# Mutating a minibinder against ATP synthase subunit delta

The target, ATP synthase subunit delta from Chloroflexota: MALGRSGARYAQALFELASQESNYEGWLNELIEVQEVLSNQDFKNLLNHAEVSVEQKHSAVEEAFNDNHQMIKNLVLLLIKNSATDCINDLVENYENLLDIHFGRQRIEVTTAVALDAAQITSMTEVVRQIVDKEVVLDSHVDESIIGGVVIRIGDQLLDGSIKTQLNDMRKAIKSGVI

The starting design, a 94-residue minibinder: MLEKILKLLKKIKPKPKLFSSSSTETIEKLFDVMFSQFAKYFDKHVDEFDEEEAELLFAAYLFNLAYFIDGEDQLEIFEKYAERIEKFMEELRQ

This is the structural model for those sequences.
Amino acid sequence: MALGRSGARYAQALFELASQESNYEGWLNELIEVQEVLSNQDFKNLLNHAEVSVEQKHSAVEEAFNDNHQMIKNLVLLLIKNSATDCINDLVENYENLLDIHFGRQRIEVTTAVALDAAQITSMTEVVRQIVDKEVVLDSHVDESIIGGVVIRIGDQLLDGSIKTQLNDMRKAIKSGVI
Amino acid sequence: MLEKILKLLKKIKPKPKLFSSSSTETIEKLFDVMFSQFAKYFDKHVDEFDEEEAELLFAAYLFNLAYFIDGEDQLEIFEKYAERIEKFMEELRQ
């Protein structure tokens, strides 16, 4: 029964249902809303409280998600029934991955020494888009130890254009007499 | 100076295959980001470097830029950004 708490399984099931209504993005937006509500400690305490009946938990869900699609409400109720509300983060991540695969989007990890501002994110998105010739979704990360430059991960490939690596390569080349 | 850097580049790892057909405009956008990242780092840490360390960082920046250059038609871009960072570093160490 530990496998019945897998966010990946819930995400796959929901994604297949979303395909029947051709509204993948709308359901993603609703899932993000569910994620935010379920991360609220007071709501978590309500759902986990031994003295709160199943009927009361269901009423809380109906009130909290009144404007949401019925399938999203049914998902939340199923998560509660299976004691799997803790998998919501994994569920959302897996659903996003299924969307990316379905629409041919490439998720790219970009690491820099200083956080990229909005304009720089736009520029890097354009750079990477021309490299991979696909739609891209950038995940920006900060690692000050790289000093400068950019490190780009595309699937299994790593483009390490960091200053840290260039310094190490230069030091090795000098010690070995190559340069 | 440029000729010496190019000689050193012949002994360094080749440009990643993914960048081998990148346009001049794409390289300029990448270099704008790399300049900004290096400038912010150097400004933040300027008092932590002696002259030898600063020269090593400058050289590493030059190799970093050259890592993404595909051919001679992009040498002007390389020179442009090399000059910009050199002037930036000189002004901050004043």
């Amino acid at each position: 029964m530990a496998l019945g708490r897998s966010g990946a399984r819930y995400a796959q099931a929901l994604f297949e249902l979303a395909s029947q209504e051709s509204n993948y993005e709308g359901w993603l937006n609703e899932l993000i809303e569910v994620q935010e509500v379920l991360s609220n400690q007071d709501f978590k305490n309500l759902l986990n409280h031994a003295e709160v009946s199943v009927e009361q938990k269901h009423s809380a869900v109906e009130e909290a998600f009144n404007d949401n699609h019925q399938m999203i409400k049914n998902l939340v109720l199923l998560l509660i029934k299976n004691s799997a509300t803790d998998c919501i983060n994994d569920l959302v991540e897996n659903y996003e991955n299924l969307l990316d695969i379905h629409f041919g989007r490439q998720r790219i990890e970009v690491t820099t020494a200083v956080a990229l501002d909005a304009a720089q994110i736009t520029s890097m998105t354009e750079v990477v888009r021309q490299i991979v010739d696909k739609e891209v979704v950038l995940d920006s990360h900060v690692d000050e130890s790289i000093i400068g430059g950019v490190v780009i991960r595309i699937g299994d490939q790593l483009l390490d254009g960091s200053i840290k690596t260039q310094l190490n390569d230069m030091r090795k080349a000098i010690k070995s007499g190559v340069i | 100076m440029l000729e010496k850097i190019l000689k050193l580049l012949k002994k360094i790892k080749p440009k990643p295959k993914l960048f081998s057909s990148s346009s001049t405009e794409t390289i300029e956008k990448l270099f704008d980001v790399m300049f900004s990242q290096f400038a912010k780092y150097f400004d933040k840490h300027v008092d932590e470097f002696d002259e030898e360390e600063a020269e090593l960082l400058f050289a590493a920046y030059l190799f970093n830029l050259a890592y993404f250059i595909d051919g001679e038609d992009q040498l002007e871009i390389f020179e442009k950004y090399a000059e910009r960072i050199e002037k930036f570093m000189e002004e901050l160490r004043q």

The target site combines a helical face (Q120 to I131), strands (including I152, I154 and L159 to S162) and a helix bearing I163, Q166, L167 and M170. The binder meets it with its second and third helices, part of its first, and the loop between the first two. All structures and binding effects here are computed predictions, not measurements.

## F63R

Problem: What happens when F63, in binder helix 3, becomes arginine?

Solution: Predicted binding is improved, and F63R is carried forward. Phenylalanine lies against target M170. Arginine keeps that contact while also packing against and hydrogen-bonding to target Q166. Its long chain and polar tip probably suit this mixed surface.

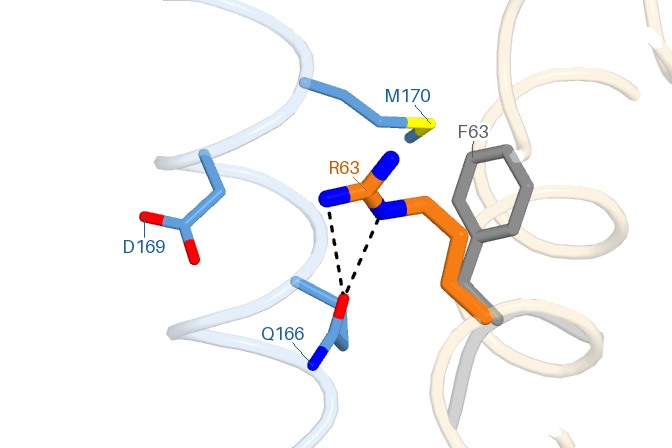
F63R with target Q166, D169 and M170; close-ups show the old side chain in gray, the new in orange and target residues in blue. In every panel, a dashed line is a polar contact in that particular model; the text follows the consensus of the predictions, so the two can differ.

## F19K and A60V

Problem: How does the binder fare with F19K in its loop and A60V in helix 3?

Solution: Predicted binding is greatly reduced, so the mutant is dropped. F19 rests on target I131, I152, I154 and L159, a hydrophobic patch where charged lysine finds no lasting contact. V60 adds target I163, Q166 and M170 to alanine's contact with L167, possibly crowding them. Either mutation could be responsible.

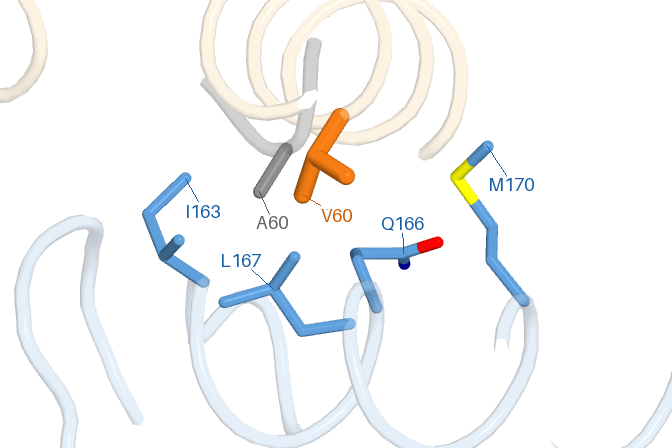
A60V with target I163, Q166, L167 and M170.

## F19L

Problem: What does leucine do at binder position 19?

Solution: F19L reduces predicted binding and is not kept. Of the target patch under phenylalanine, leucine retains only I131. It is hydrophobic too, but apparently cannot span the surface as the ring does.

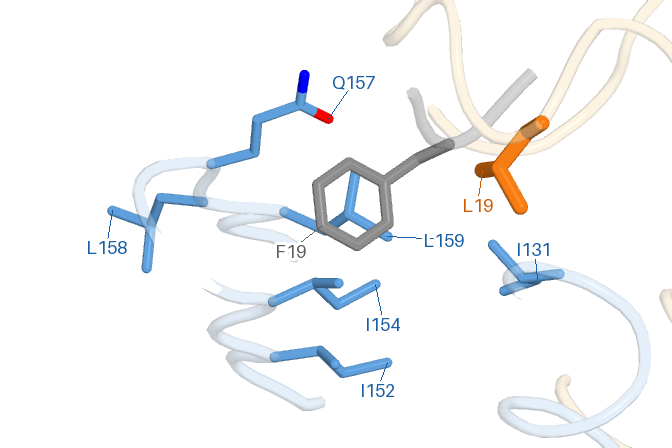
F19L with target I131, I152, I154, Q157, L158 and L159.

## N64S

Problem: What follows from shortening N64, in binder helix 3, to serine?

Solution: Predicted binding is essentially unchanged, and N64 stays. Asparagine hydrogen-bonds to the target's G161 backbone and lies against I163. Serine gives up that packing but bonds to the backbone of both G161 and S162, plausibly an even trade.

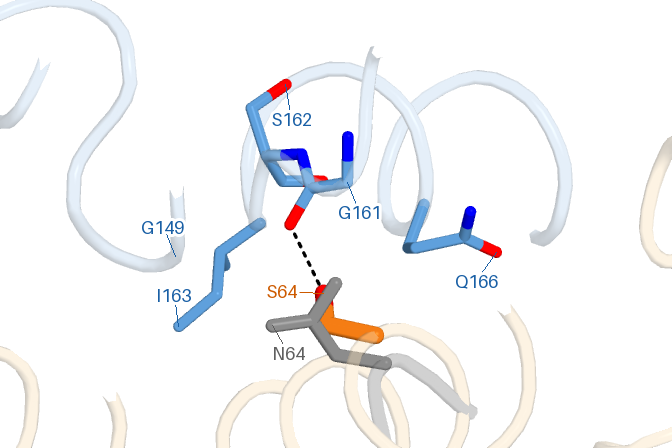
N64S with target G149, G161, S162, I163 and Q166.

## K11Q and Y67L

Problem: What comes of pairing K11Q in the binder's loop with Y67L in helix 3?

Solution: The pair reduces predicted binding and is discarded. Position 11 shifts from target V178 to I179. Tyrosine covers target L159, D160 and G161, whereas leucine only grazes D160, G161 and Q166. Glycine leaves backbone exposed for a flat ring, so losing Y67 may matter, though the mutations are not separated here.

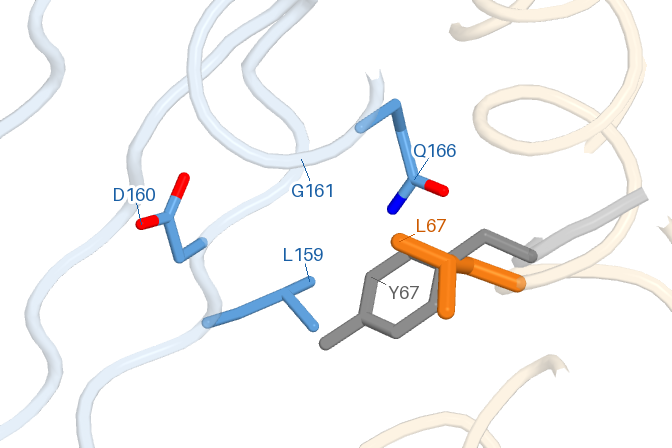
Y67L with target L159, D160, G161 and Q166.

## F19T and K29R

Problem: What is the effect of F19T in the binder's loop with K29R in helix 2?

Solution: Predicted binding holds about level, and neither is adopted. Threonine exchanges the ring's hydrophobic contacts for a hydrogen bond to the target's I131 backbone. R29 packs against target E126, where lysine makes a salt bridge. The new bond or the arginine may compensate; either way, F19 is not indispensable.

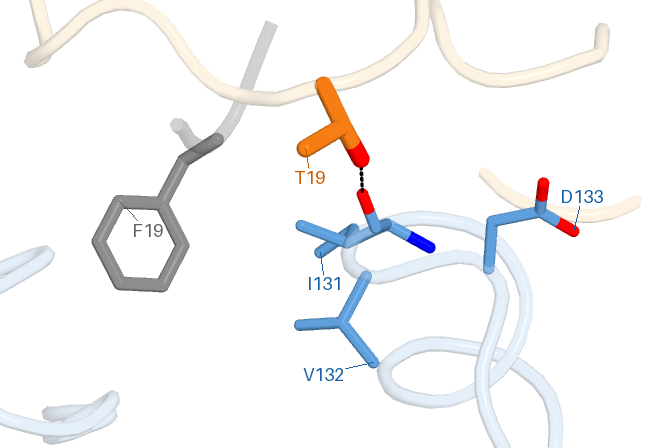
F19T with target I131, V132 and D133, the old binder laid onto the new pose.

## S22L and N64T

Problem: How do S22L in the binder's loop and N64T in helix 3 act together?

Solution: They improve predicted binding, and both join F63R in the best design so far. Serine only brushes target I131, while leucine packs against it, as binder L18 now does too. T64 loses asparagine's bond to target G161 and sits lightly near G149, G161 to I163 and Q166. Better burial of I131 is a plausible explanation, but neither mutation is tested alone.

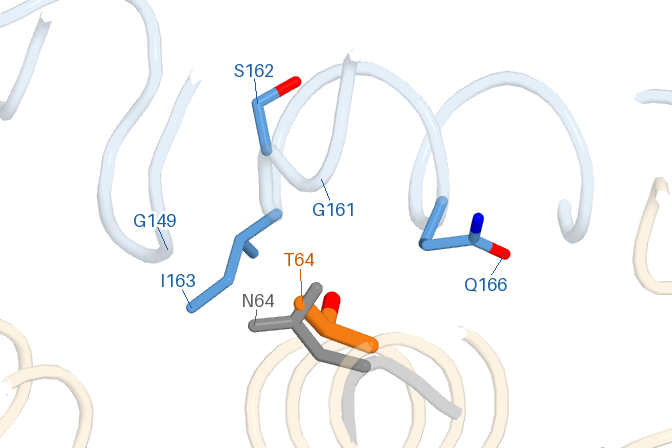
N64T with target G149, G161, S162, I163 and Q166.

## S21K and T26N

Problem: What if the binder takes S21K in its loop and T26N in helix 2?

Solution: Predicted binding stays about the same, and the mutant is set aside. S21 has no persistent target contact, and lysine merely skims Q130. N26 keeps threonine's packing on target V127 and Q130 and adds a hydrogen bond to Q130, without evident benefit.

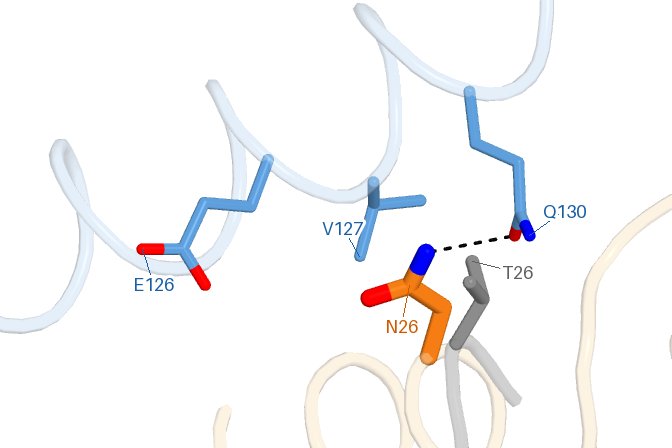
T26N with target E126, V127 and Q130.

## T26N and V33I

Problem: What results from T26N and V33I, both in binder helix 2?

Solution: Predicted binding shows no real change, so neither is kept. N26 touches target V127 and hydrogen-bonds to Q130 in place of packing against it. Isoleucine meets target Q120 and M124 just as valine does, suggesting that its extra carbon fits but gains little.

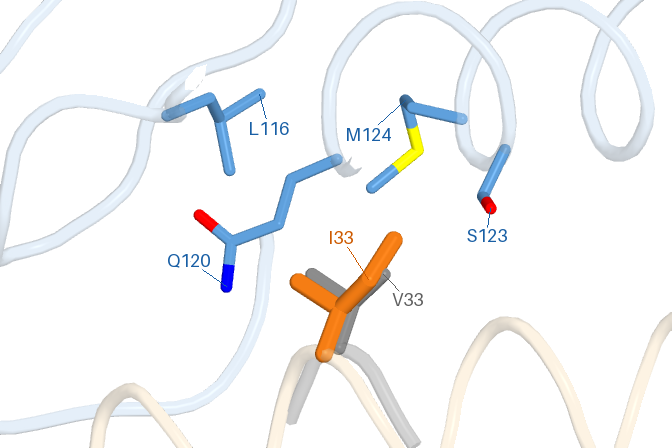
V33I with target L116, Q120, S123 and M124.

## L18A

Problem: What happens when binder loop residue L18 is trimmed to alanine?

Solution: The mutation leaves predicted binding about unchanged and is not adopted. Leucine reaches target I131, I154 and Q157, and alanine only Q157. Binder S20 now contacts I131, so neighbors in the loop may make up the difference.

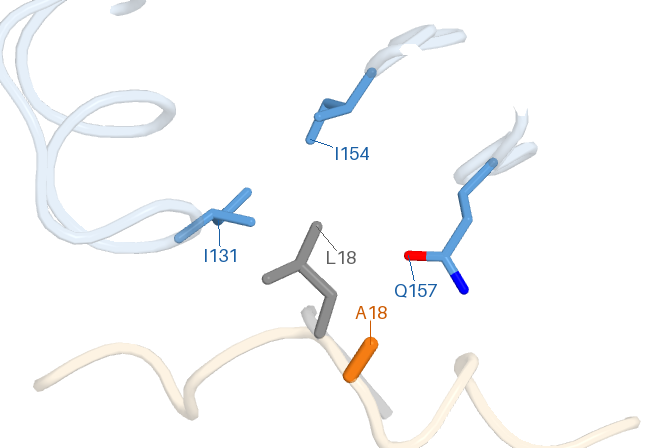
L18A with target I131, I154 and Q157.

## K15L

Problem: How does leucine compare with lysine at binder loop position 15?

Solution: Predicted binding is reduced, and K15 stays. Lysine lies against target L159, presumably using its long carbon chain, while leucine only grazes Q166. Binder K10, K11 and L18 also lose contacts with target I179, V178 and I154, respectively, suggesting that the loop settles differently.

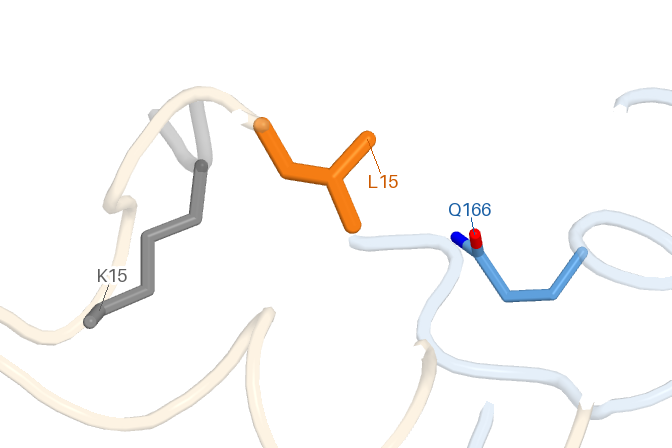
K15L with target Q166, the old binder laid onto the new pose.

## T26N

Problem: What does T26N do by itself in binder helix 2?

Solution: Predicted binding is effectively unchanged, and T26 remains. Asparagine preserves the contacts with target V127 and Q130 and hydrogen-bonds to Q130. That bond may simply replace bonds to water. The result also suggests that S21K and V33I are roughly neutral.

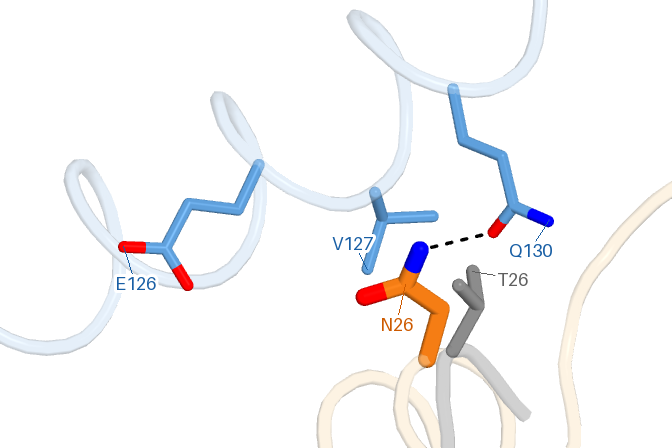
T26N with target E126, V127 and Q130.

## T26N and Y61F

Problem: What happens when T26N is combined with Y61F in binder helix 3?

Solution: This mutant matches the best design so far in predicted binding, or nearly so, and is not kept. N26 again adds its bond to target Q130. F61 rests on target I163 as tyrosine does, implying that the hydroxyl contributes little.

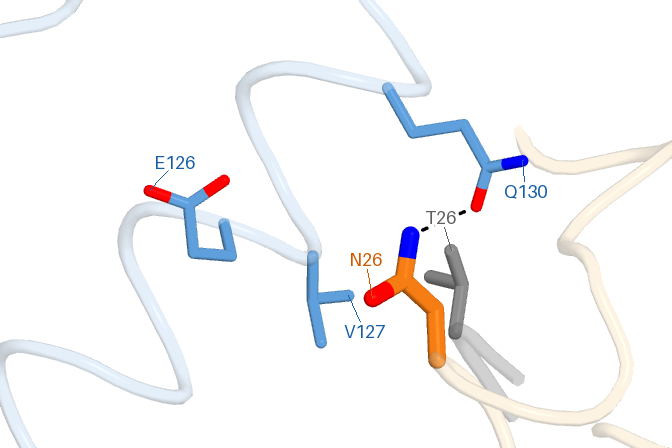
T26N with target E126, V127 and Q130.

## Y67R

Problem: How does arginine fare in place of Y67 in binder helix 3?

Solution: Y67R reduces predicted binding and is dropped. Arginine hydrogen-bonds to the target's D160 backbone but gives up the ring's packing across L159, D160 and G161. With this mutation isolated, the flat aromatic contact appears worth more than the new bond.

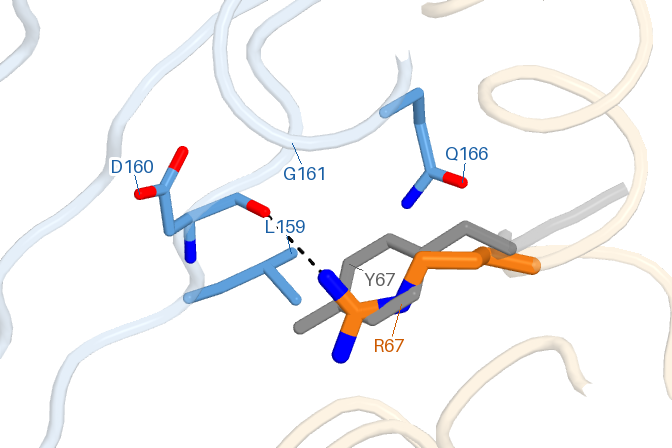
Y67R with target L159, D160, G161 and Q166.

## K15L and D70F

Problem: What do K15L and D70F, in separate binder loops, do together?

Solution: Predicted binding is reduced, and both are discarded. L15 loses lysine's contact with target L159 and finds no stable replacement. Neither aspartate nor phenylalanine at 70 engages the target. K15L alone is also unfavorable, so it could account for the result.

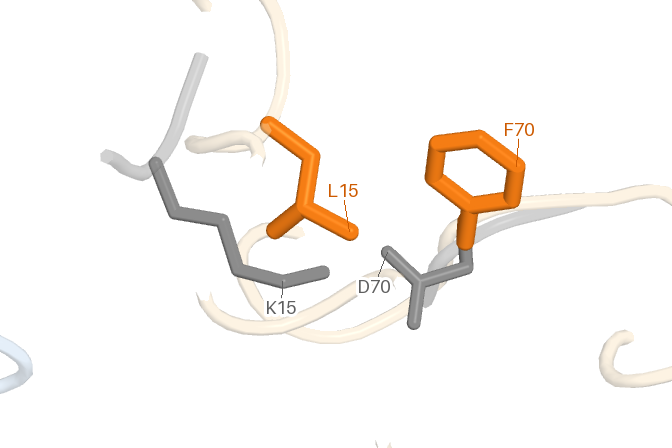
K15L and D70F, the old binder laid onto the new pose, with no target residue close enough to draw.

## S21K and D73E

Problem: What is the effect of the binder loop mutations S21K and D73E?

Solution: They leave predicted binding much as it is and are not carried forward. Neither position holds a contact with the target before or after, so these polar swaps probably face solvent.

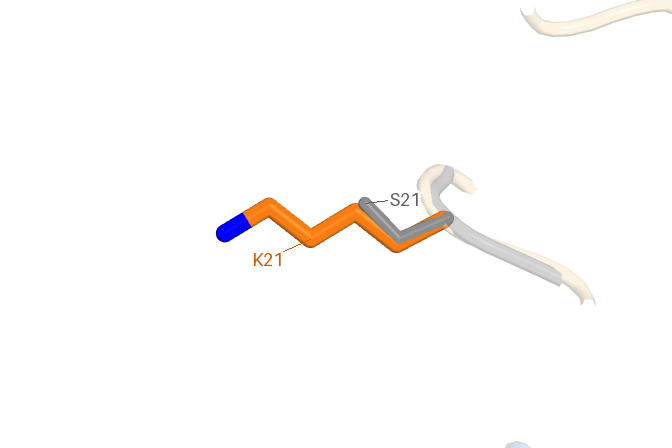
S21K, with no target residue close enough to draw.

## T24K and D73E

Problem: What about T24K, in binder helix 2, together with D73E?

Solution: Predicted binding is again about unchanged, and neither is kept. Both old and new side chains lack sustained target contacts. The added positive charge at 24 seems to find no partner.

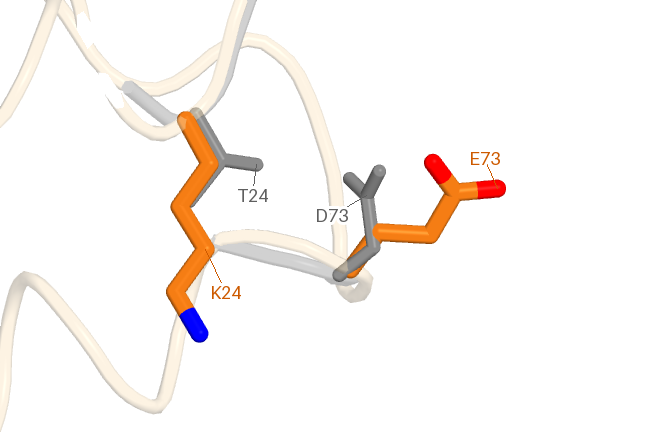
T24K and D73E, with no target residue close enough to draw.

## F19L and Y67S

Problem: What follows from F19L in the binder's loop with Y67S in helix 3?

Solution: The mutant has reduced predicted binding and is dropped. L19 keeps target I131 and L159 but loses I152 and I154. S67 leaves target L159 to G161 and only brushes Q166. Both losses may contribute, given the results for F19L and Y67R alone.

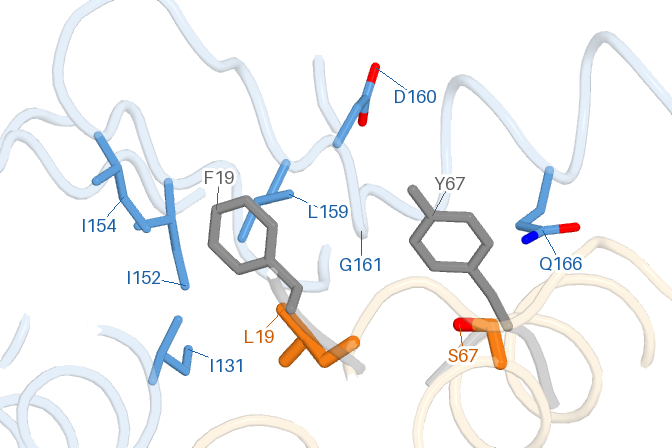
F19L and Y67S with target I131, I152, I154, L159, D160, G161 and Q166.

## The resulting design

The best design overall carries S22L, F63R and N64T. Its predicted binding is greatly improved over the start, and its interface is modelled with confidence.

Its sequence: MLEKILKLLKKIKPKPKLFSSLSTETIEKLFDVMFSQFAKYFDKHVDEFDEEEAELLFAAYLRTLAYFIDGEDQLEIFEKYAERIEKFMEELRQ

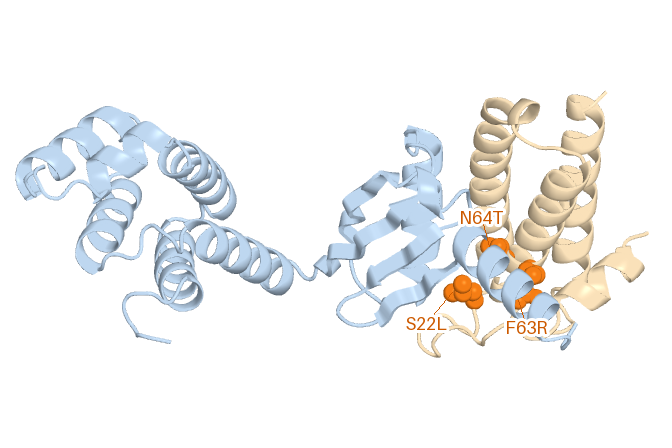
The final complex, with the target pale blue, the binder pale orange and side chains that differ from the start as orange spheres.

## What this target wants

The predictions favor arginine over phenylalanine at binder position 63, pairing a polar tip with target Q166 and a carbon chain with M170. They favor tyrosine at 67, lying across target L159 to G161, and lysine over leucine at 15. Around target I131 they favor F19 and L22, although L22 succeeds only in a test shared with T64, and threonine at 19 is tolerated alongside K29R.

The modelled interface also relies on contacts never mutated here: binder L30 against target M124 and V150, Q37 bonding to V114 and Q120, and K44 and H45 meeting E144. Binder positions 18, 21, 24, 26, 33, 61 and 73 tolerate the substitutions tried, and 64 accepts short polar side chains.

The predictions argue against leucine at 15 or 19, replacing the ring at 67, and combining F19K with A60V. They give little reward for an extra hydrogen bond to target Q130 or for polar swaps away from the interface.